A phenylalanine set between a glutamine and a proline appears in two separate loops of the TATA-box-binding protein from Haladaptatus. Those loops and the strands between them form the site addressed here by a 66-residue minibinder with two helices. All structures and binding outcomes below come from computation, not measurement.

Target: MTAQSASTSTTIENIVASTQIKQELDVKQLGADLEGGIYDHEQFPGVIFRSPTTQATMLLYRSGKIISTGANCIEDVEEGYRILFSHLRTLGIAVTAQPSITIQNLVSSADLRISLDLNALAIGLGIEEIEYEPEQFPGLVYRPDGISIVILVFNNGKLIITGAKTESETQIGVERVKSRLTELGFSDY

Starting design: GREELYEEFEEFIIEMLSEYGAFKVAYRFIEEDGESKETIRRAKRAIKRVMKEFREEFRRIYKELK

Folding the sequences together gives this model.
Amino acid sequence: MTAQSASTSTTIENIVASTQIKQELDVKQLGADLEGGIYDHEQFPGVIFRSPTTQATMLLYRSGKIISTGANCIEDVEEGYRILFSHLRTLGIAVTAQPSITIQNLVSSADLRISLDLNALAIGLGIEEIEYEPEQFPGLVYRPDGISIVILVFNNGKLIITGAKTESETQIGVERVKSRLTELGFSDY
Amino acid sequence: GREELYEEFEEFIIEMLSEYGAFKVAYRFIEEDGESKETIRRAKRAIKRVMKEFREEFRRIYKELK
């Protein structure tokens, strides 16, 4: 075992989360009453709320489902919900103190710090696991068999890992890429 | 039923937001690496096309919910 085989550092770039409150929402009235809320039923069936302080975007549905996107750490997801719930309570909407927050997707980045010939990599990985059309998009899309992780691979060795619901799953995706690169002779990981 | 359609719509929105997040990072990487103007323009076009496809699918699903 060597220290050089240790995990690659990953950075969370975006978190999609959801929660369910136990109350239906009058989305038309809420769009009118919630400061920062927008409701246009021709465009979207729920209220879009952009707090000026959190940068997160919250999507509120009639069912009481609330989706959060745009935060890049778990603490900011929790803060965004706390702020939104405070506003809802001021409007007389009963929100339980701690609705369960579900992480639906983590988008993360990593840097392998190597240069990659993506054409050669596409051949090595095989057509069943990859999509690579550089005339349309400069990244190689890798979908490792047996997991729900999708990885975008760039020629400068940067990765985008998506489809994970935990940081542990993100690391599994990164290790799959590193293992395949070693197996194919692109590196000695 | 109708409840299943709402769940499918919510799942589609989650997928769309996840992919949009990944593409935003990809765009930042391309710009930061000093790629050619042609590469940047191609990447922008690809991202816009994917987002247009998502919006079209969103509208189709939403019409079924109304």

Mutations are always in the binder, and target residues are identified as such.

## Variant 1: F23Y, A43W

F23Y and A43W enlarge one residue in each helix of the starting design, which cannot be placed reliably on the target. The result is a predicted loss. Placement remains uncertain, so contacts offer no explanation, and neither mutation is kept.

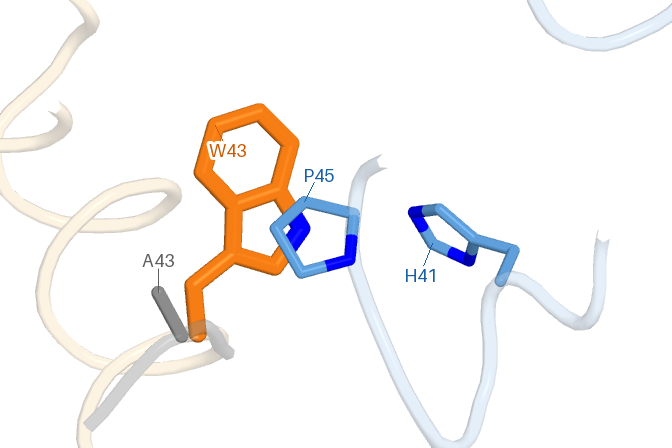
A43W near target H41 and P45, with the old binder laid onto the new pose, the old side chain gray, the new one orange and target residues blue. These views use one predicted model apiece and draw its polar contacts as dashes; the discussion ignores those that don't recur across predictions.

## Variant 2: Y6E

Y6E replaces a tyrosine in helix 1 that has no dependable contacts. The variant scores above the start and becomes the best design so far. E6 forms a salt bridge with target R62, and this charge pairing probably helps settle the helix in place.

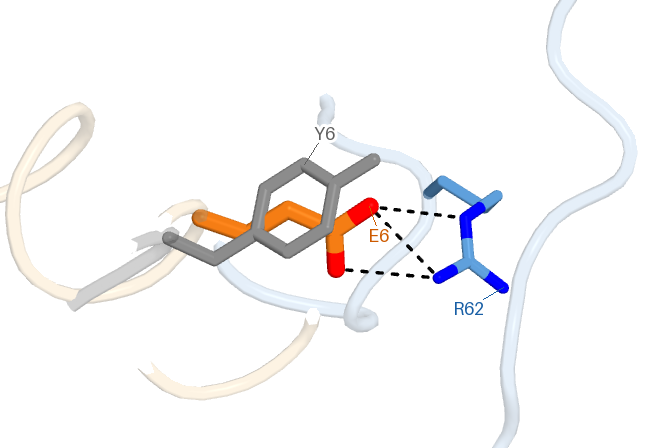
Y6E beside target R62.

## Variant 3: R49E, K66R

R49E reverses a charge that grazes target Q136, while K66R replaces a lysine that lies against target H41 and pairs with target E42. Predicted binding is about unchanged, and both are dropped. R66 preserves the salt bridge and E49 finds no lasting partner, suggesting that little of importance has changed.

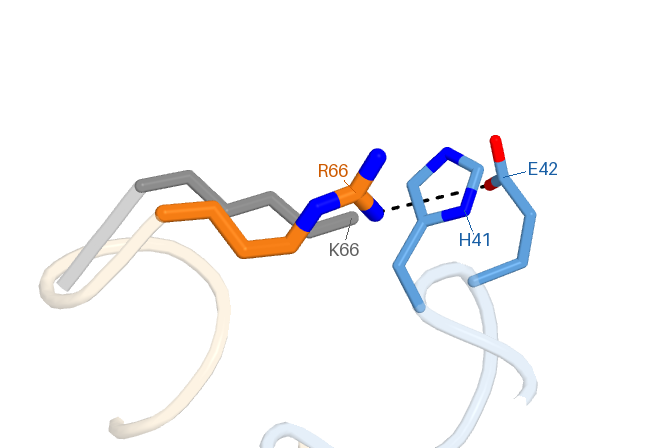
K66R with target H41 and E42.

## Variant 4: S18E

S18E replaces a serine hydrogen-bonded to target N105. It scores below the best design so far and is discarded. The binder no longer has a reliable placement, perhaps because a longer, charged side chain fits poorly so close to the strands.

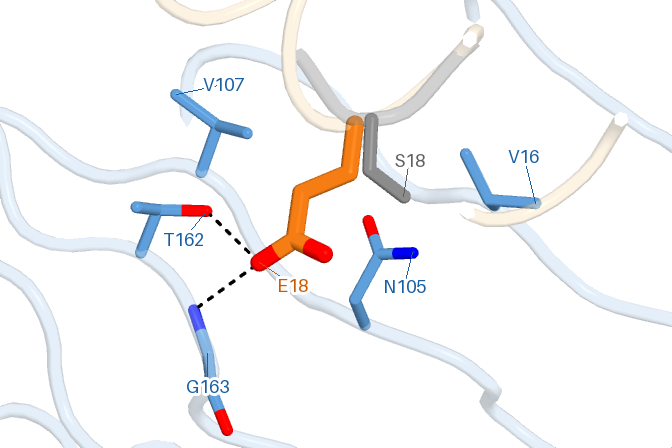
S18E among target V16, N105, V107, T162 and G163.

## Variant 5: F29T, D33A, R42K, L65M

F29T removes a ring touching target S109, F154, K158 and I160, and D33A removes a hydrogen bond to target N156. R42K alters a residue paired with target E135, and L65M one without steady contacts. Together they bring a predicted gain and are carried forward.

T29 retains only target K158, K42 keeps the salt bridge, and A33 and M65 touch little or nothing. Elsewhere, binder F9, V25 and A43 gain contacts with target F44, V107 and P138, respectively, while a few others lapse. The binder may sit better overall, but no single mutation can be credited.

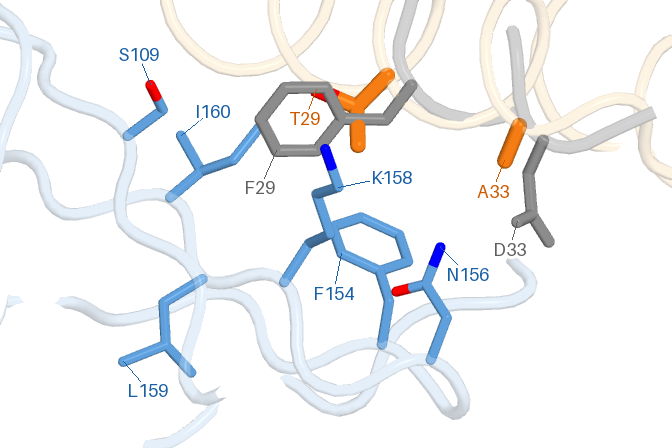
F29T and D33A with target S109, F154, N156, K158, L159 and I160.

## Variant 6: R2Y, E10I

R2Y removes a positive charge close to target R62. E10I replaces a glutamate that touches target Y61 and K65 and hydrogen-bonds to target S63. The pair scores above the best design so far and is kept. Y2 rests against that arginine, I10 extends to target I67, and binder E6 now hydrogen-bonds to target S63 and the R62 backbone. Less repulsion and more hydrophobic contact could both contribute.

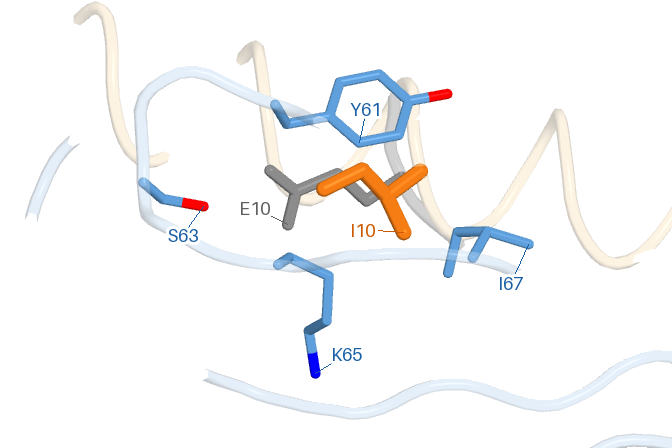
E10I with target Y61, S63, K65 and I67.

## Variant 7: G21A, A46L

G21A adds a methyl group where the binder skims target N14 and V107, and A46L enlarges a residue touching target F137. A predicted gain follows, and both are adopted. A21 meets the same residues more fully, and L46 stays against the ring. Snugger packing and alanine's preference for helices may outweigh several contacts lost elsewhere.

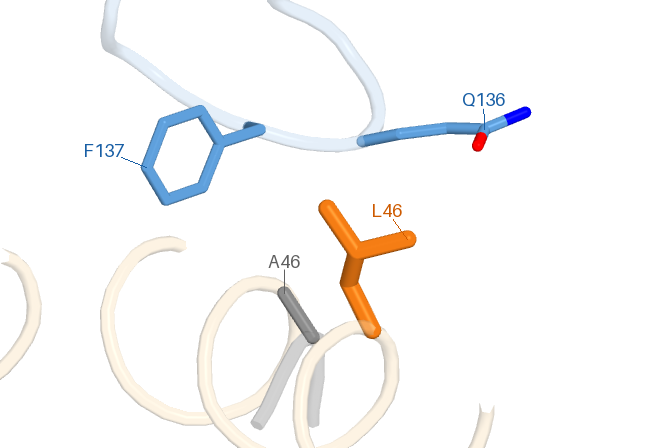
A46L beside target Q136 and F137.

## Variant 8: F9Y, A26V

F9Y adds a hydroxyl to a ring nestled among target F44, P45 and Y61, and A26V enlarges an alanine against target F137. The variant scores far below the best design so far and is dropped. Y9 keeps its neighbors and V26 adds target F154 and I160, but binder I30 loses target P138 and binder F58 loses target F44. Extra bulk may push the binder away from both loops.

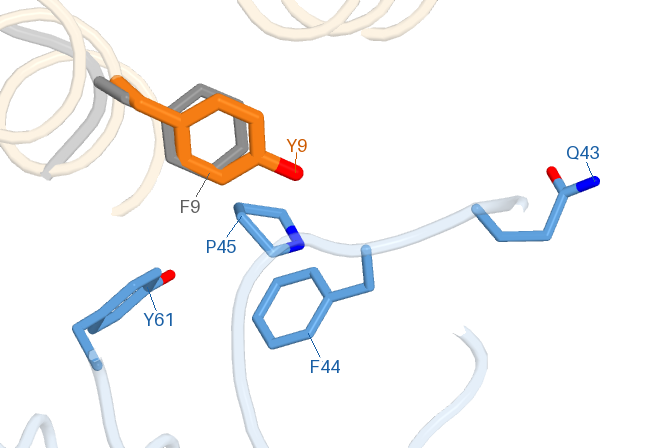
F9Y with target Q43, F44, P45 and Y61.

## Variant 9: F9W, S18P, A21L, R28W

F9W enlarges that same ring, and S18P replaces the serine bonded to target N105. A21L enlarges the residue against target N14 and V107, while R28W removes a salt bridge with target E13. The predicted loss is large, and none is kept. The binding pose becomes uncertain. Proline within a helix and crowding are both plausible causes.

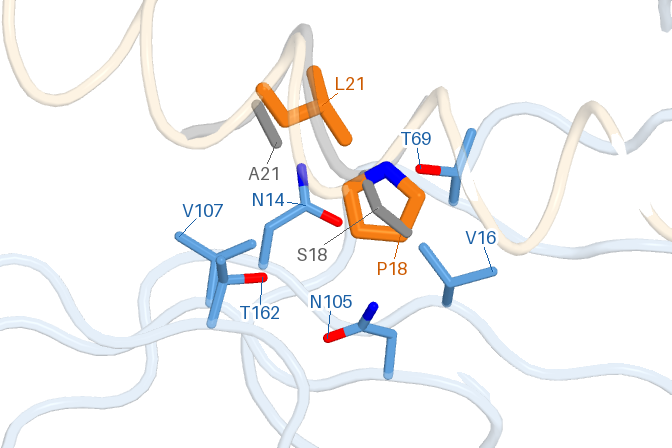
S18P and A21L with target N14, V16, T69, N105, V107 and T162.

## Variant 10: E6Q, A22S, L46K, R49F

E6Q neutralizes the glutamate bonded to target R62 and S63, and A22S adds a hydroxyl against target V107 and T162. L46K puts a charge where leucine meets target F137, and R49F removes a hydrogen bond to target Q136. This set scores far below the best design so far and is discarded. No reliable pose remains, possibly because polar groups now occupy two nonpolar contacts, though the effects cannot be separated.

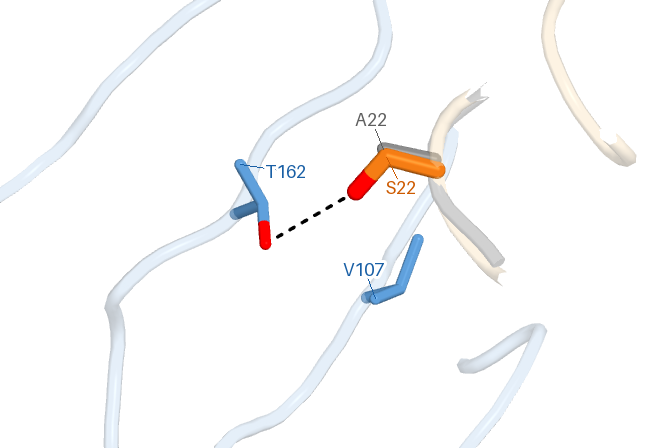
A22S with target V107 and T162.

## Variant 11: A22L

A22L enlarges the alanine facing target V107 and T162. It gives a predicted gain and joins the design. L22 reaches target L152 and I160 as well as T162, apparently covering a hydrophobic patch that alanine is too short to reach.

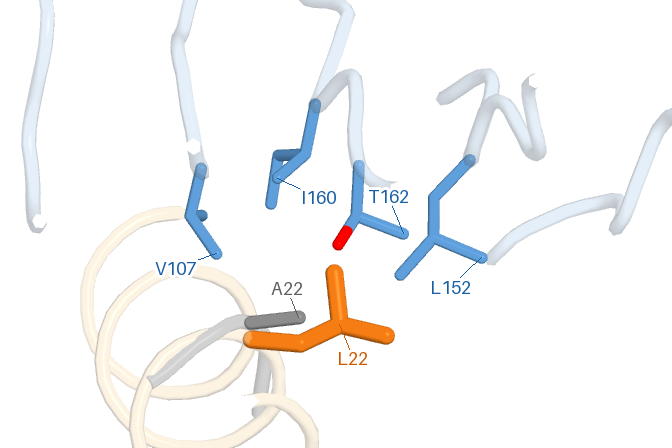
A22L with target V107, L152, I160 and T162.

## Variant 12: I14A, R28Q

I14A trims a residue lying against target V16, I67 and Q104, and R28Q removes the charge paired with target E13. The outcome is a large predicted loss, so both are dropped. A14 only brushes the two hydrophobic residues, and Q28 has no stable partner. Either the lost packing or the lost salt bridge could be responsible.

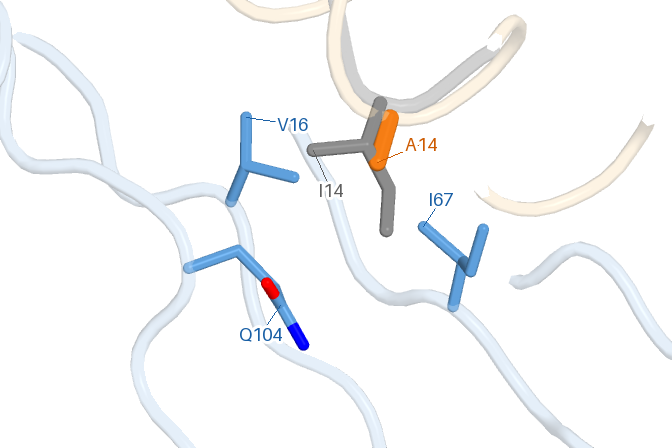
I14A with target V16, I67 and Q104.

## Variant 13: K42N, M65V

K42N shortens a lysine that now only grazes target E135 and Q136, and M65V shortens a methionine that has come to touch target P45. The pair scores below the best design so far and is set aside. N42 hydrogen-bonds to the target E135 backbone and meets Q136, but V65 loses its contact, and binder K66 loses a hydrogen bond to target E42. A looser hold at the C-terminus may explain the result.

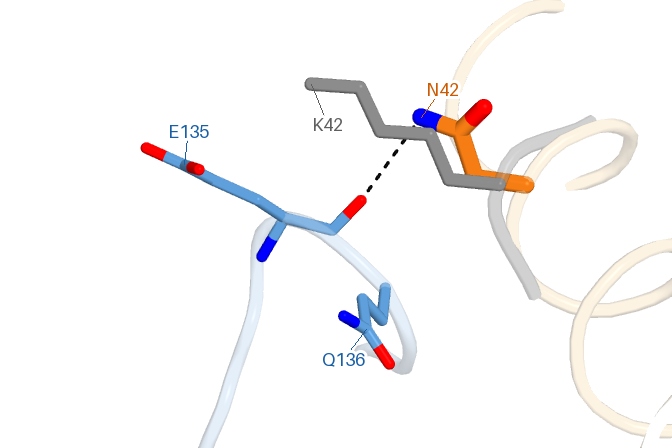
K42N with target E135 and Q136.

## Variant 14: I13M, Y62H

I13M changes a residue in faint contact with target F44, L59 and Y61. Y62H changes one that lies along target H41, Q43, F44 and P45 and hydrogen-bonds to the H41 backbone. They yield a predicted gain and are retained. M13 settles against target F44, while H62 keeps the hydrogen bond and shifts its packing from target H41 to E42. A flexible chain and a smaller ring may fit this loop more closely.

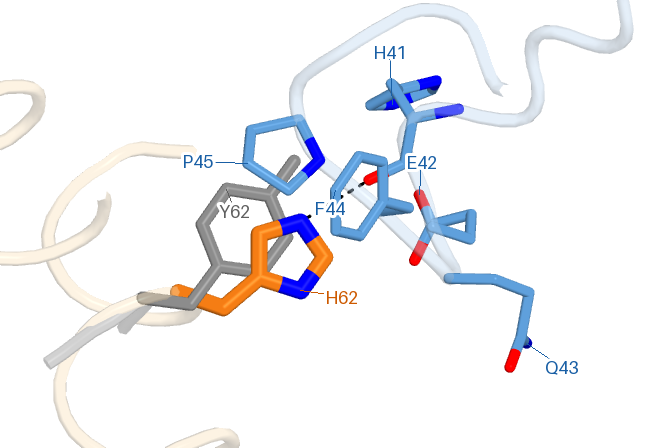
Y62H with target H41, E42, Q43, F44 and P45.

## Variant 15: I14L

I14L moves the branch point of the side chain touching target V16, I67 and Q104. It scores about level with the best design so far and is not adopted. L14 keeps the latter two contacts, suggesting that a similar hydrophobic volume suffices.

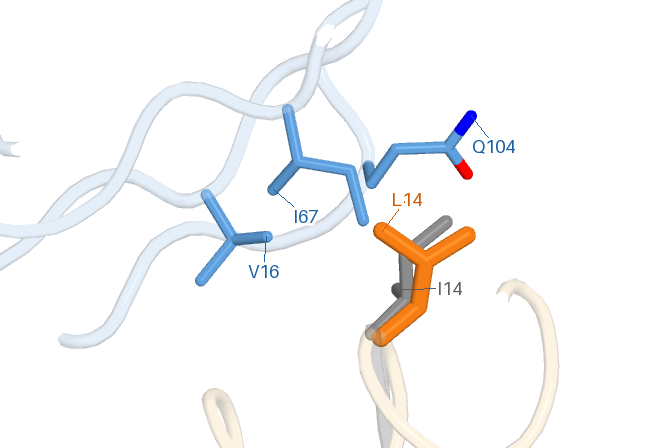
I14L with target V16, I67 and Q104.

## Variant 16: E3A

E3A removes a negative charge near target E24. The prediction hardly moves, so E3 stays. A3 makes no steady contact, and the original repulsion is probably weak, perhaps screened by solvent.

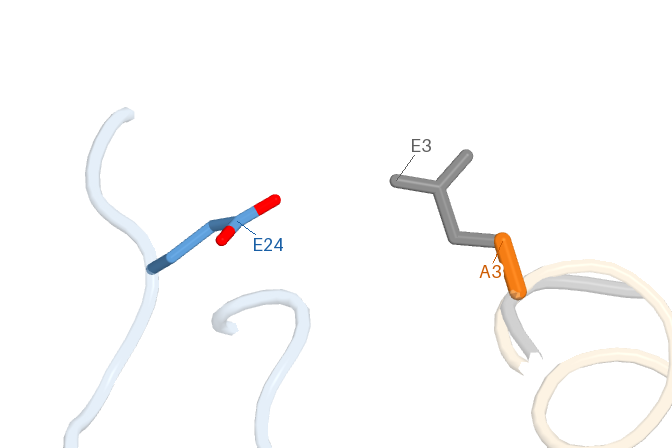
E3A near target E24.

## Variant 17: A26G, M65E

A26G removes a methyl group touching target F137, and M65E introduces a charge against target P45. A large predicted loss rules the pair out. The binder can no longer be placed with confidence. Glycine may loosen the helix, or glutamate may suit the proline's nonpolar surface poorly.

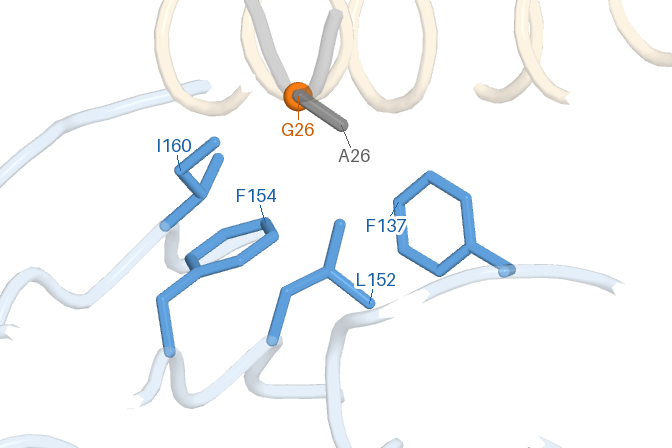
A26G with target F137, L152, F154 and I160.

## Variant 18: L22F, F58Y

L22F puts a ring where leucine meets target L152, I160 and T162, and F58Y adds a hydroxyl beside target F44. There is no clear predicted change, and neither is kept. F22 holds the same contacts and Y58 adds a hydrogen bond to the target Q43 backbone, but binder M13 loses target F44. These differences may cancel.

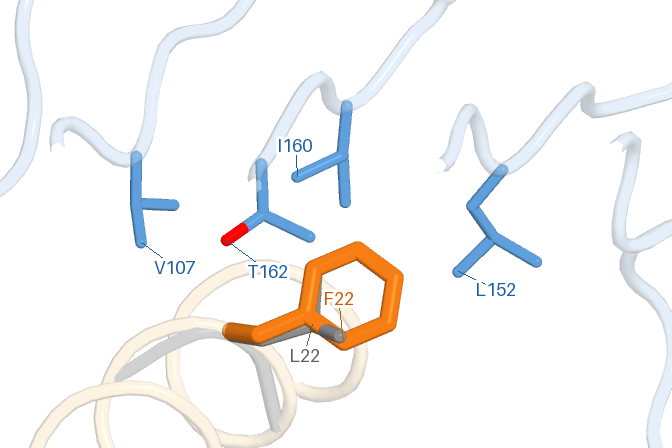
L22F with target V107, L152, I160 and T162.

## What the target favors

The best design overall is variant 14, which scores far above the start and has a confidently predicted interface.

Final design: GYEELEEEFIEFMIEMLSEYALFKVAYRTIEEAGESKETIRKAKRLIKRVMKEFREEFRRIHKEMK

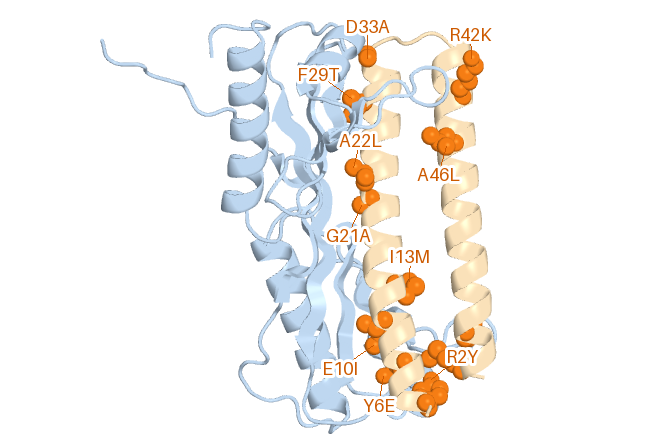
The final complex, with the target pale blue, the binder pale orange and side chains that differ from the start as orange spheres.

The predictions favor a largely hydrophobic helix 1 across the target's strands. Binder I10 and I14 cover the area around target I67, with leucine also tolerated at 14. Binder position 22 prefers leucine to alanine against target L152 and I160, and appears to accept phenylalanine. Both loop phenylalanines are enclosed: target F44 by binder F9, M13, F58 and H62, and target F137 by binder A26, I30, A43 and L46.

Polar contacts border this core. Glutamate at binder position 6, by target R62 and S63, is favored over tyrosine in a direct comparison. Binder R28, K42 and K66 pair with target E13, E135 and E42, respectively, in the final model.

The predictions favor small residues at binder positions 18, 21 and 26, and argue most directly against glutamate at 18. They also caution against a larger ring at 9, alanine at 14, valine or glycine at 26, proline within helix 1, and charges at 46 or 65, although each of these is seen only alongside other mutations.